# Reading the interface between a nanobody and the toxin RelE

The target is the addiction module toxin RelE from Cyclobacteriaceae, or possibly one domain of it. The site spans a strand near its N-terminus and the neighbouring helices, which mix hydrophobic and acidic side chains.

Target sequence: MKVNVQLSKEAENDVLESFRWYESAKKGLGDEFLERLDFALNVIGENPVAYSFRYKKLVRAYPMNQFPFLILYIVKEGFVDVISIFHTSQNPKVWKKRI

Starting nanobody: EVQLVESGGGLVQAGDSLRLSCTASGRTSNIKYMAWFRQAPGKEREFVSVIRWYSGRTDYADSVRGRFSISADSAKNTVYLQMNSLKPEDTAVYYCAVKLYGSGSPDVRSGLSLHWGQGTQVTVSS

In silico complex, binder last:
């Protein structure tokens, strides 16, 4: 059974910022980013525990295809909580302070 | 569970305007798009308009293009449908719908895997 996937408020802002950046770089690139995100969230919802822990047996990471981002998430009772859409060149403190 | 509440329907005369609104509540963290569909008596529910949540891109059924305008207030999780130059053939129950990321739907126009509101009646008299 597919598990519901939710984005935290901070993760929603991450998506918006990344969309705007890519779309400003090239028309349509933001849309491609959003489609890869949708694919990734579907995969995570199908099997949330399939991906390795990134931090303290709590936060798991899914590497996005075609874009240098990790989807960082926590498996909770009844749903997946996506805490960050993290660009791999950024400081990990960006998402660690959200825990 | 996302919940959708439409409002703004009513009885108007041909040529009049109406604005519908729809507010999403509950689990709204990952909206992909919001859309309007309508269903006239004895007919199948048909696509009217869609707005993609992050890009703001819109699309319309040919029967309403140029007369209807969809917009959103993302801070309020609310979508609007401005309906101008209404015709008797626009008479229908108008339904709000939302698609969430990660819910597996292939195509906005199909209406598959959407969450639906209760609908609001729009009646356009000649």
């Amino acid at each position: 059974m597919k598990v519901n996937v939710q984005l935290s408020k901070e993760a929603e802002n991450d998506v918006l910022e990344s969309f705007r950046w890519y779309e400003s770089a090239k028309k349509g690139l933001g849309d491609e980013f959003l489609e890869r995100l949708d694919f990734a969230l579907n995969v995570i919802g199908e099997n949330p525990v399939a991906y390795s822990f990134r931090y303290k047996k709590l936060v798991r990471a899914y590497p996005m295809n075609q874009f240098p981002f990790l989807i960082l998430y926590i498996v909770k009772e009844g749903f997946v909580d996506v805490i960050s859409i993290f660009h791999t060149s950024q400081n990990p403190k960006v998402w660690k302070k959200r825990i | 569970e996302v919940q959708l509440v439409e409002s703004g329907g009513g009885l108007v005369q041909a040529g009049d305007s109406l604005r519908l609104s729809c507010t999403a509540s509950g689990r709204t963290s990952n909206i992909k798009y919001m859309a309007w569909f309508r269903q006239a008596p004895g007919k199948e529910r048909e696509f009217v308009s869609v707005i993609r949540w992050y890009s703001g891109r819109t699309d319309y059924a040919d029967s309403v293009r140029g007369r209807f305008s969809i917009s959103a207030d993302s801070a309020k999780n609310t979508v609007y449908l401005q309906m101008n130059s209404l015709k008797p053939e626009d008479t229908a129950v108008y339904y709000c719908a939302v698609k969430l990321y990660g819910s597996g739907s292939p195509d906005v126009r199909s209406g598959l895997s959407l969450h639906w509101g209760q609908g609001t009646q729009v009646t356009v008299s000649s």

Nothing here has been made or tested, so every structure and binding effect is a prediction. Residues are numbered sequentially along each chain, without an antibody numbering scheme. Swaps are always in the binder, whose binding loops are CDR1, CDR2 and CDR3, and each mutant is built on and compared with the best design so far.

## CDR2 and CDR3 against the helices

What happens with Y54H, S55A and G104N together? In CDR2, Y54 rests on the target's V15, L16 and L34, and S55 on its F19, while the backbone of G104 in CDR3 hydrogen-bonds to its N42. Predicted binding is sharply reduced. The mutant cannot be placed reliably on the target, so there are no contacts to read. A more polar ring or a stiffer loop could each be responsible.

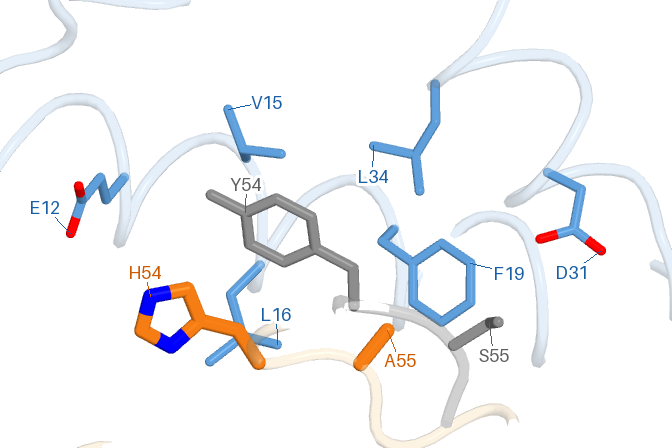
Y54H and S55A near the target's V15, L16, F19 and L34, with old side chains gray, new ones orange and target residues blue. Dashes in these pictures mark polar contacts in a single prediction; the text counts only contacts that most of the models share.

How about Y54I with Y101F? Y54 covers that same hydrophobic patch, and Y101 in CDR3 lies against the target's L34 and D38. The predicted effect is positive, and this becomes the best design so far. I54 meets the target's L16, F19 and L34, F101 keeps the tyrosine's partners, and the binder's R52 and K99 gain salt bridges to E35 and D38, respectively. Shedding hydroxyls may suit this greasy surface, though neither swap can be credited alone.

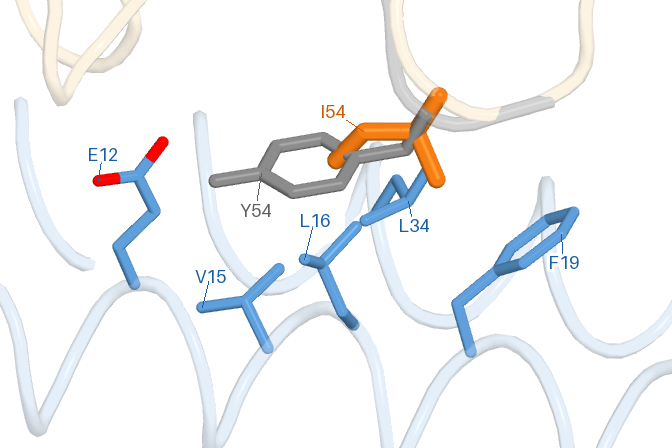
Y54I beside the target's V15, L16, F19 and L34.

## CDR1 and its neighbouring loops

What do N30S, K32L and S105R do? In CDR1, N30 hydrogen-bonds to the target's backbone at V5 and L7, and K32 forms salt bridges with its E35 and D38. S105 in CDR3 has no lasting partner. Predicted binding is improved, and all three swaps are kept. S30 and R105 only graze the target, but L32 lies against D38, the binder's F101 now also reaches L7 and L37, and its S55 hydrogen-bonds to D31. Closer hydrophobic packing may outweigh the lost polar bonds.

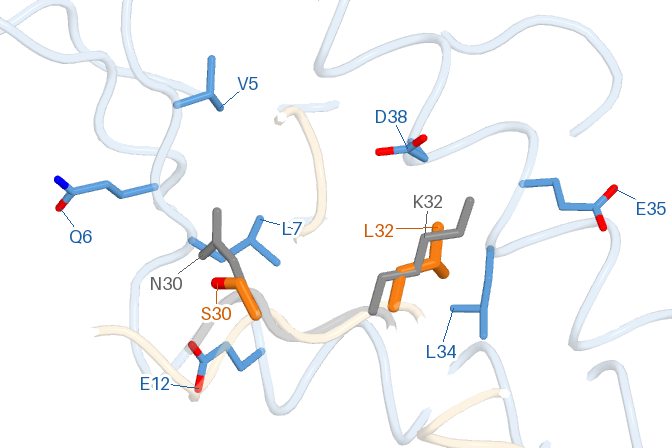
N30S and K32L among the target's V5, L7, E12, E35 and D38.

And if S30D is paired with I54Y? S30 brushes the target's L7 and E12, while I54 sits on its L16, F19 and L34. Predicted binding is essentially unchanged, so neither swap is kept. The tyrosine adds contact with V15, but D30 puts a negative charge near E12. The two effects might cancel, or both might be small.

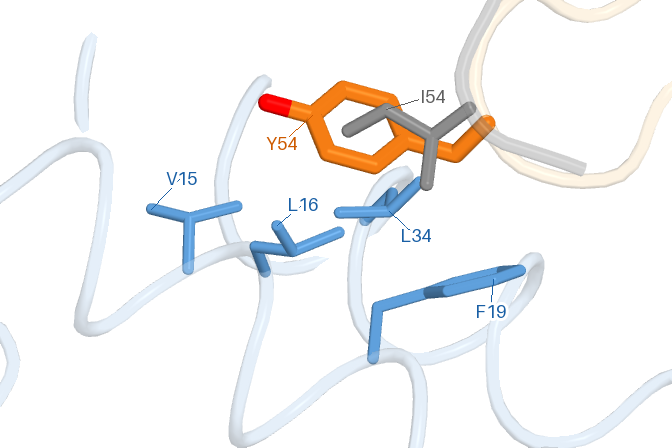
I54Y over the target's V15, L16, F19 and L34.

## The CDR3 loop

Can the design take R27K, K99R and F101H? R27 in CDR1 leans on the target's Q6, K99 pairs with its D38, and F101 nestles among its L7, L34, L37, D38 and L41. The predicted effect is strongly negative, with no dependable bound structure. A polar histidine among leucines is a plausible culprit, although the other swaps may contribute.

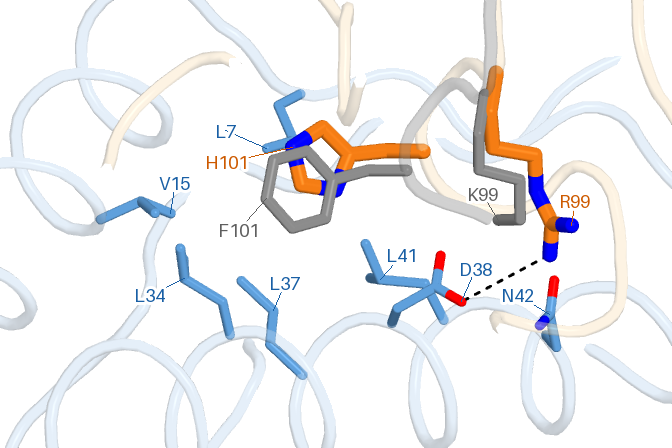
F101H and K99R near the target's L7, L34, L37, D38 and L41.

What if R27K comes with S103Y and R105N instead? R27 touches the target's Q6, the backbone of S103 hydrogen-bonds to its K2 and N42, and R105 skims N42. Here predicted binding is reduced. K27 and Y103 make only glancing contact, and N105 makes none that lasts. The bulky tyrosine may pull the loop away from its backbone hydrogen bonds.

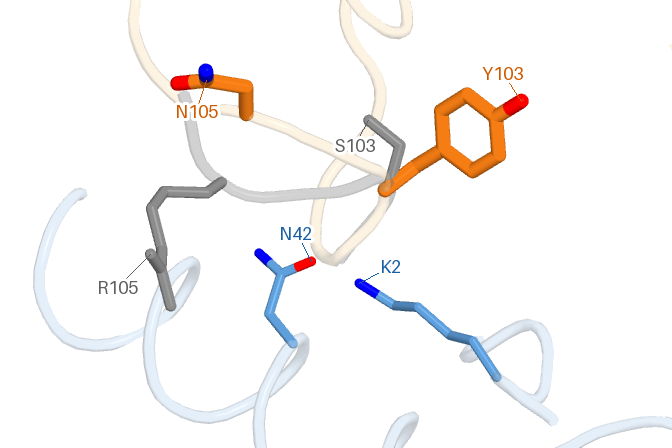
S103Y and R105N with the target's K2 and N42.

What about L114F alone, at a CDR3 position with no steady hold on the target? Predicted binding is improved, making this the best design so far. F114 has no steady target contact either, so the contacts do not explain the gain. The ring might support the loop from within the nanobody.

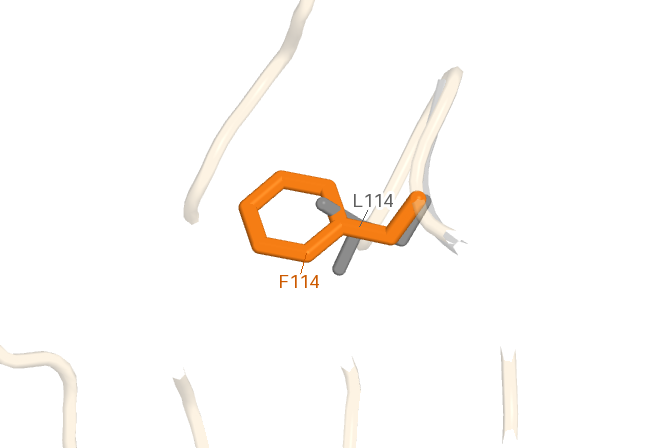
L114F, with no target residue close enough to be drawn.

## Around the target's L34

Does the shape of the side chain matter in I54L? The isoleucine touches the target's L16, F19 and L34. The predicted effect is neutral, and I54 stays. Leucine keeps F19 and L34 but lets go of L16, which suggests that this patch accepts several hydrophobic shapes.

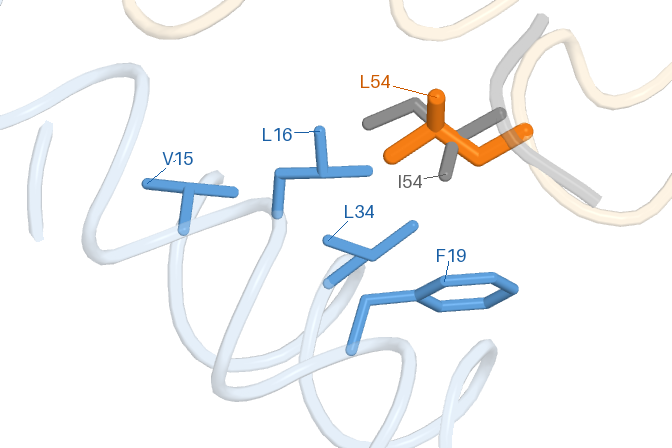
I54L facing the target's V15, L16, F19 and L34.

What does L32S do, where the leucine rests against the target's D38? Predicted binding is greatly reduced. S32 loses steady contact, the binder's S29 and S30 shift their hydrogen bonds from the target's E12 to its L7 backbone, and S55 loses its bond to D31. This swap stands alone, so position 32 matters, probably because leucine's bulk helps seat the surrounding loops.

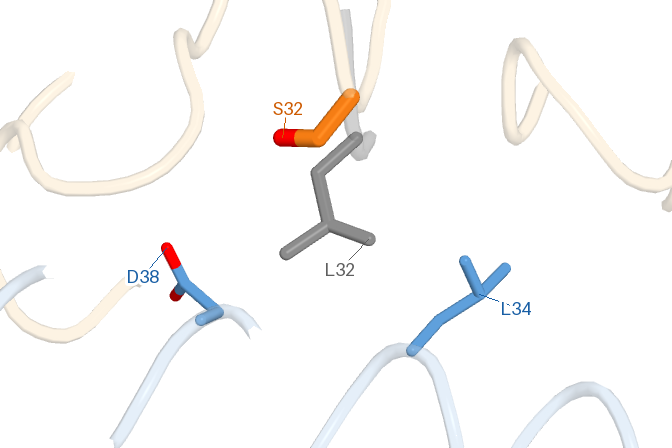
L32S next to the target's L34 and D38.

How does F101L fare, given that the ring touches the target's L7, L34, L37, D38 and L41? Predicted binding is about unchanged, and F101 is retained. Leucine holds only D38 and L41, while the binder's L32 picks up L34. That neighbour may compensate, and an aromatic ring appears to be optional.

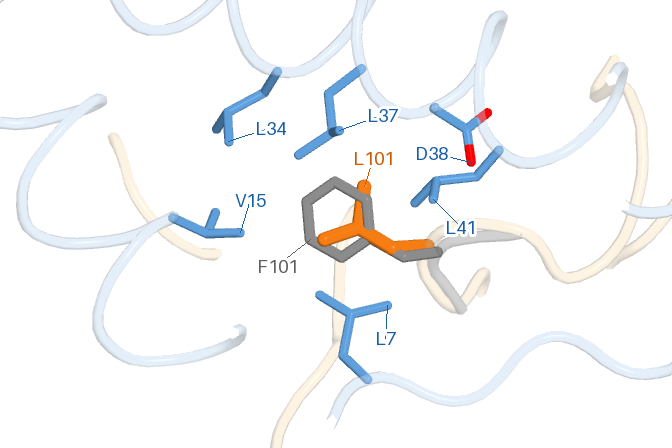
F101L amid the target's L7, L34, L37, D38 and L41.

## The target's acidic residues and N42

What follows from R52N with R105D? R52 in CDR2 forms a salt bridge with the target's E35, and in the best design so far R105 lies on N42 and pairs with E46. The predicted effect is negative. Both replacements barely reach the target, and the binder's S29 and S30 again trade E12 for the L7 backbone. Losing the salt bridges and adding an acid to face an acidic surface is the likely cost.

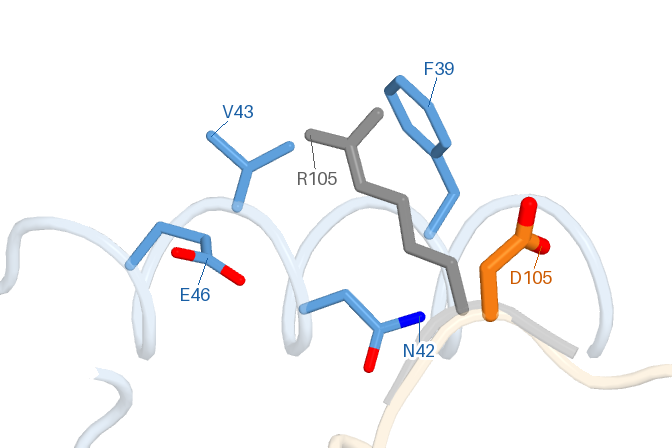
R105D near the target's F39, N42, V43 and E46.

What about F101V, G102M and G104Q together? F101 sits among the target's leucines, the backbone of G102 hydrogen-bonds to its K2 and D38, and that of G104 to its N42. Predicted binding is heavily reduced, and no trustworthy pose emerges. Valine may be too short, or the loop may need shapes that glycine adopts most easily.

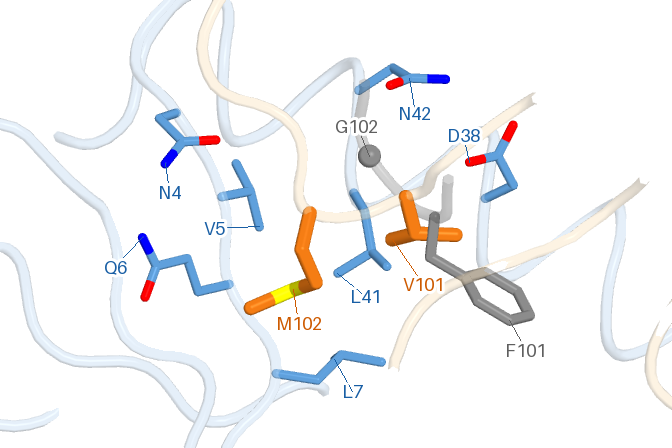
F101V and G102M, laid onto the earlier design's pose, near the target's V5, L7, D38, L41 and N42.

Where do S30N, G102S and R105G lead? S30 hydrogen-bonds to the target's E12, G102 holds its K2 and D38 through the backbone, and R105 engages its N42 and E46. The predicted effect is large and negative. S102 keeps the backbone bonds and adds contact with L41, but the binder's F101 leaves L7 and its G104 releases N42. N30 only brushes the target, and G105 has no steady contact. A side chain at 102 may displace the loop, compounding the loss of the arginine.

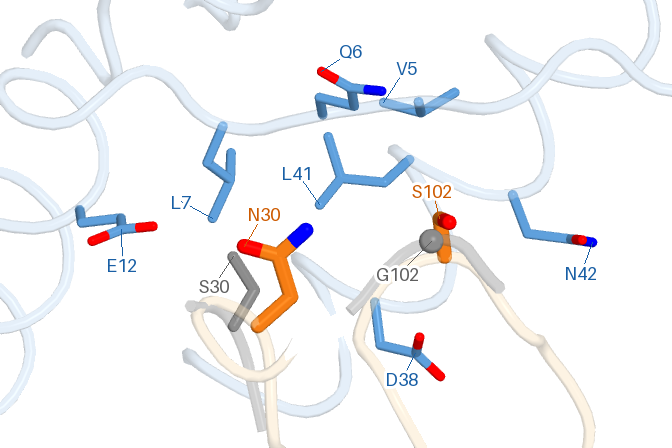
G102S and S30N with the target's L7, E12, D38, L41 and N42.

How do S29A and R105W compare? S29 in CDR1 hydrogen-bonds to the target's E12, and R105 lies along its N42 to reach E46. Predicted binding comes out much the same, so the mutant is not adopted. A29 still touches E12, while W105 spreads over F39, N42, V43 and E46 and hydrogen-bonds to the last. Broad packing can apparently stand in for the salt bridge.

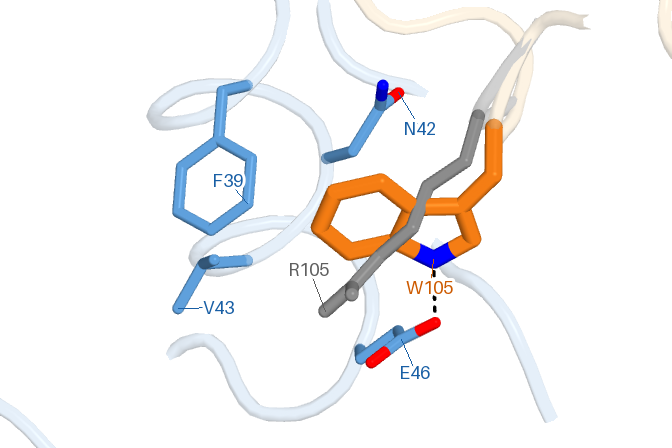
R105W against the target's F39, N42, V43 and E46.

## Binder positions 55 and 103

What comes of S55D with S103G? S55 touches the target's F19 and hydrogen-bonds to its D31, and the backbone of S103 bonds to its N42. Predicted binding is reduced. G103 keeps its backbone bond, but D55 retains only F19. The binder's R52 also loses E35, and its S29 and S30 leave E12. Repulsion between D55 and the target's D31 is a reasonable guess, though a floppier CDR3 could contribute.

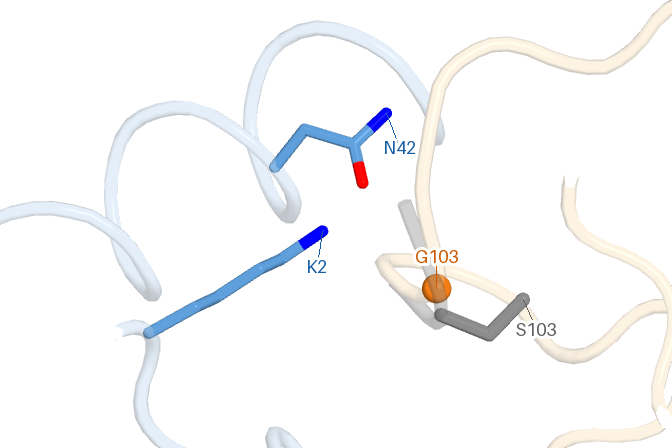
S103G near the target's K2 and N42.

And what of S55K, G102N and S103W? S55 lies by the target's F19 and D31, while the backbones of G102 and S103 hold its K2, D38 and N42 between them. The predicted effect is severely negative, leaving no convincing complex. All three swaps enlarge small residues, so crowding is a likely cause.

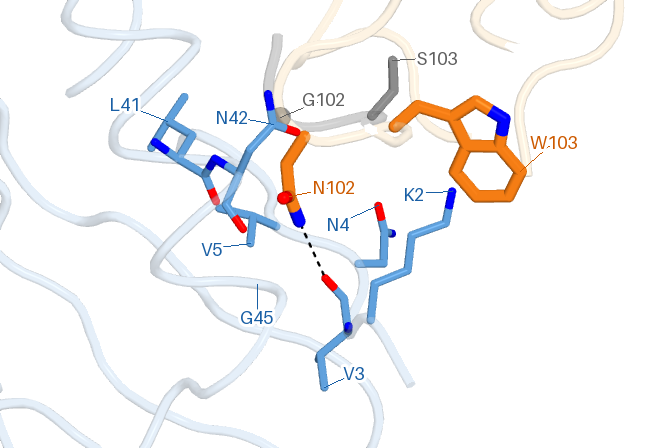
G102N and S103W by the target's K2, V5, L41 and N42.

## What this target asks of a binder

The best design overall carries N30S, K32L, Y54I, Y101F, S105R and L114F. Its predicted binding is greatly improved over the start, and its interface is modelled with confidence.

Final nanobody: EVQLVESGGGLVQAGDSLRLSCTASGRTSSILYMAWFRQAPGKEREFVSVIRWISGRTDYADSVRGRFSISADSAKNTVYLQMNSLKPEDTAVYYCAVKLFGSGRPDVRSGLSFHWGQGTQVTVSS

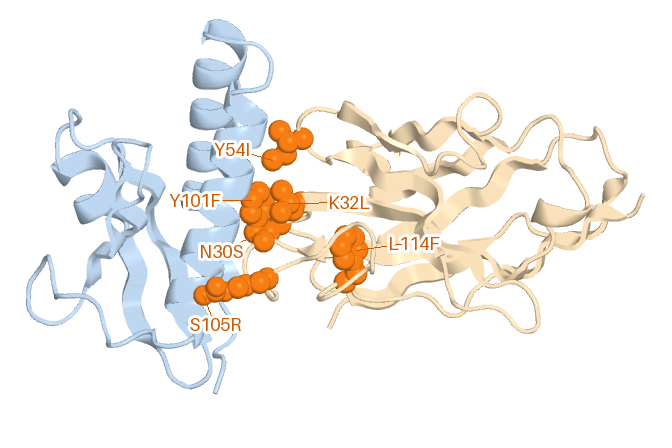
The final complex, with the target pale blue, the binder pale orange and side chains that differ from the start as orange spheres.

The predictions favor hydrophobic side chains at the centre of the interface. Binder position 54 covers the target's F19 and L34, with isoleucine and leucine about equal. Position 101 takes phenylalanine or leucine beside the target's D38 and L41. Leucine at 32 is strongly preferred to serine, and phenylalanine at 114 helps without steady target contact.

Around this centre, the favored design answers the target's acids with bases: R52 meets E35, R57 meets E23 and D31, K99 meets D38, and R105 meets E46, where tryptophan also seems acceptable. Its serines at 29 and 30 hydrogen-bond to the target's E12, and the one at 55 to D31.

The predictions also favor keeping the binder's G102, S103 and G104, whose backbones grip the target's K2, D38 and N42. They argue against enlarging these residues, putting histidine at 54 or 101, and placing acids at 55 or 105. Those warnings all come from mutants with several swaps, so the blame for any single one remains an inference.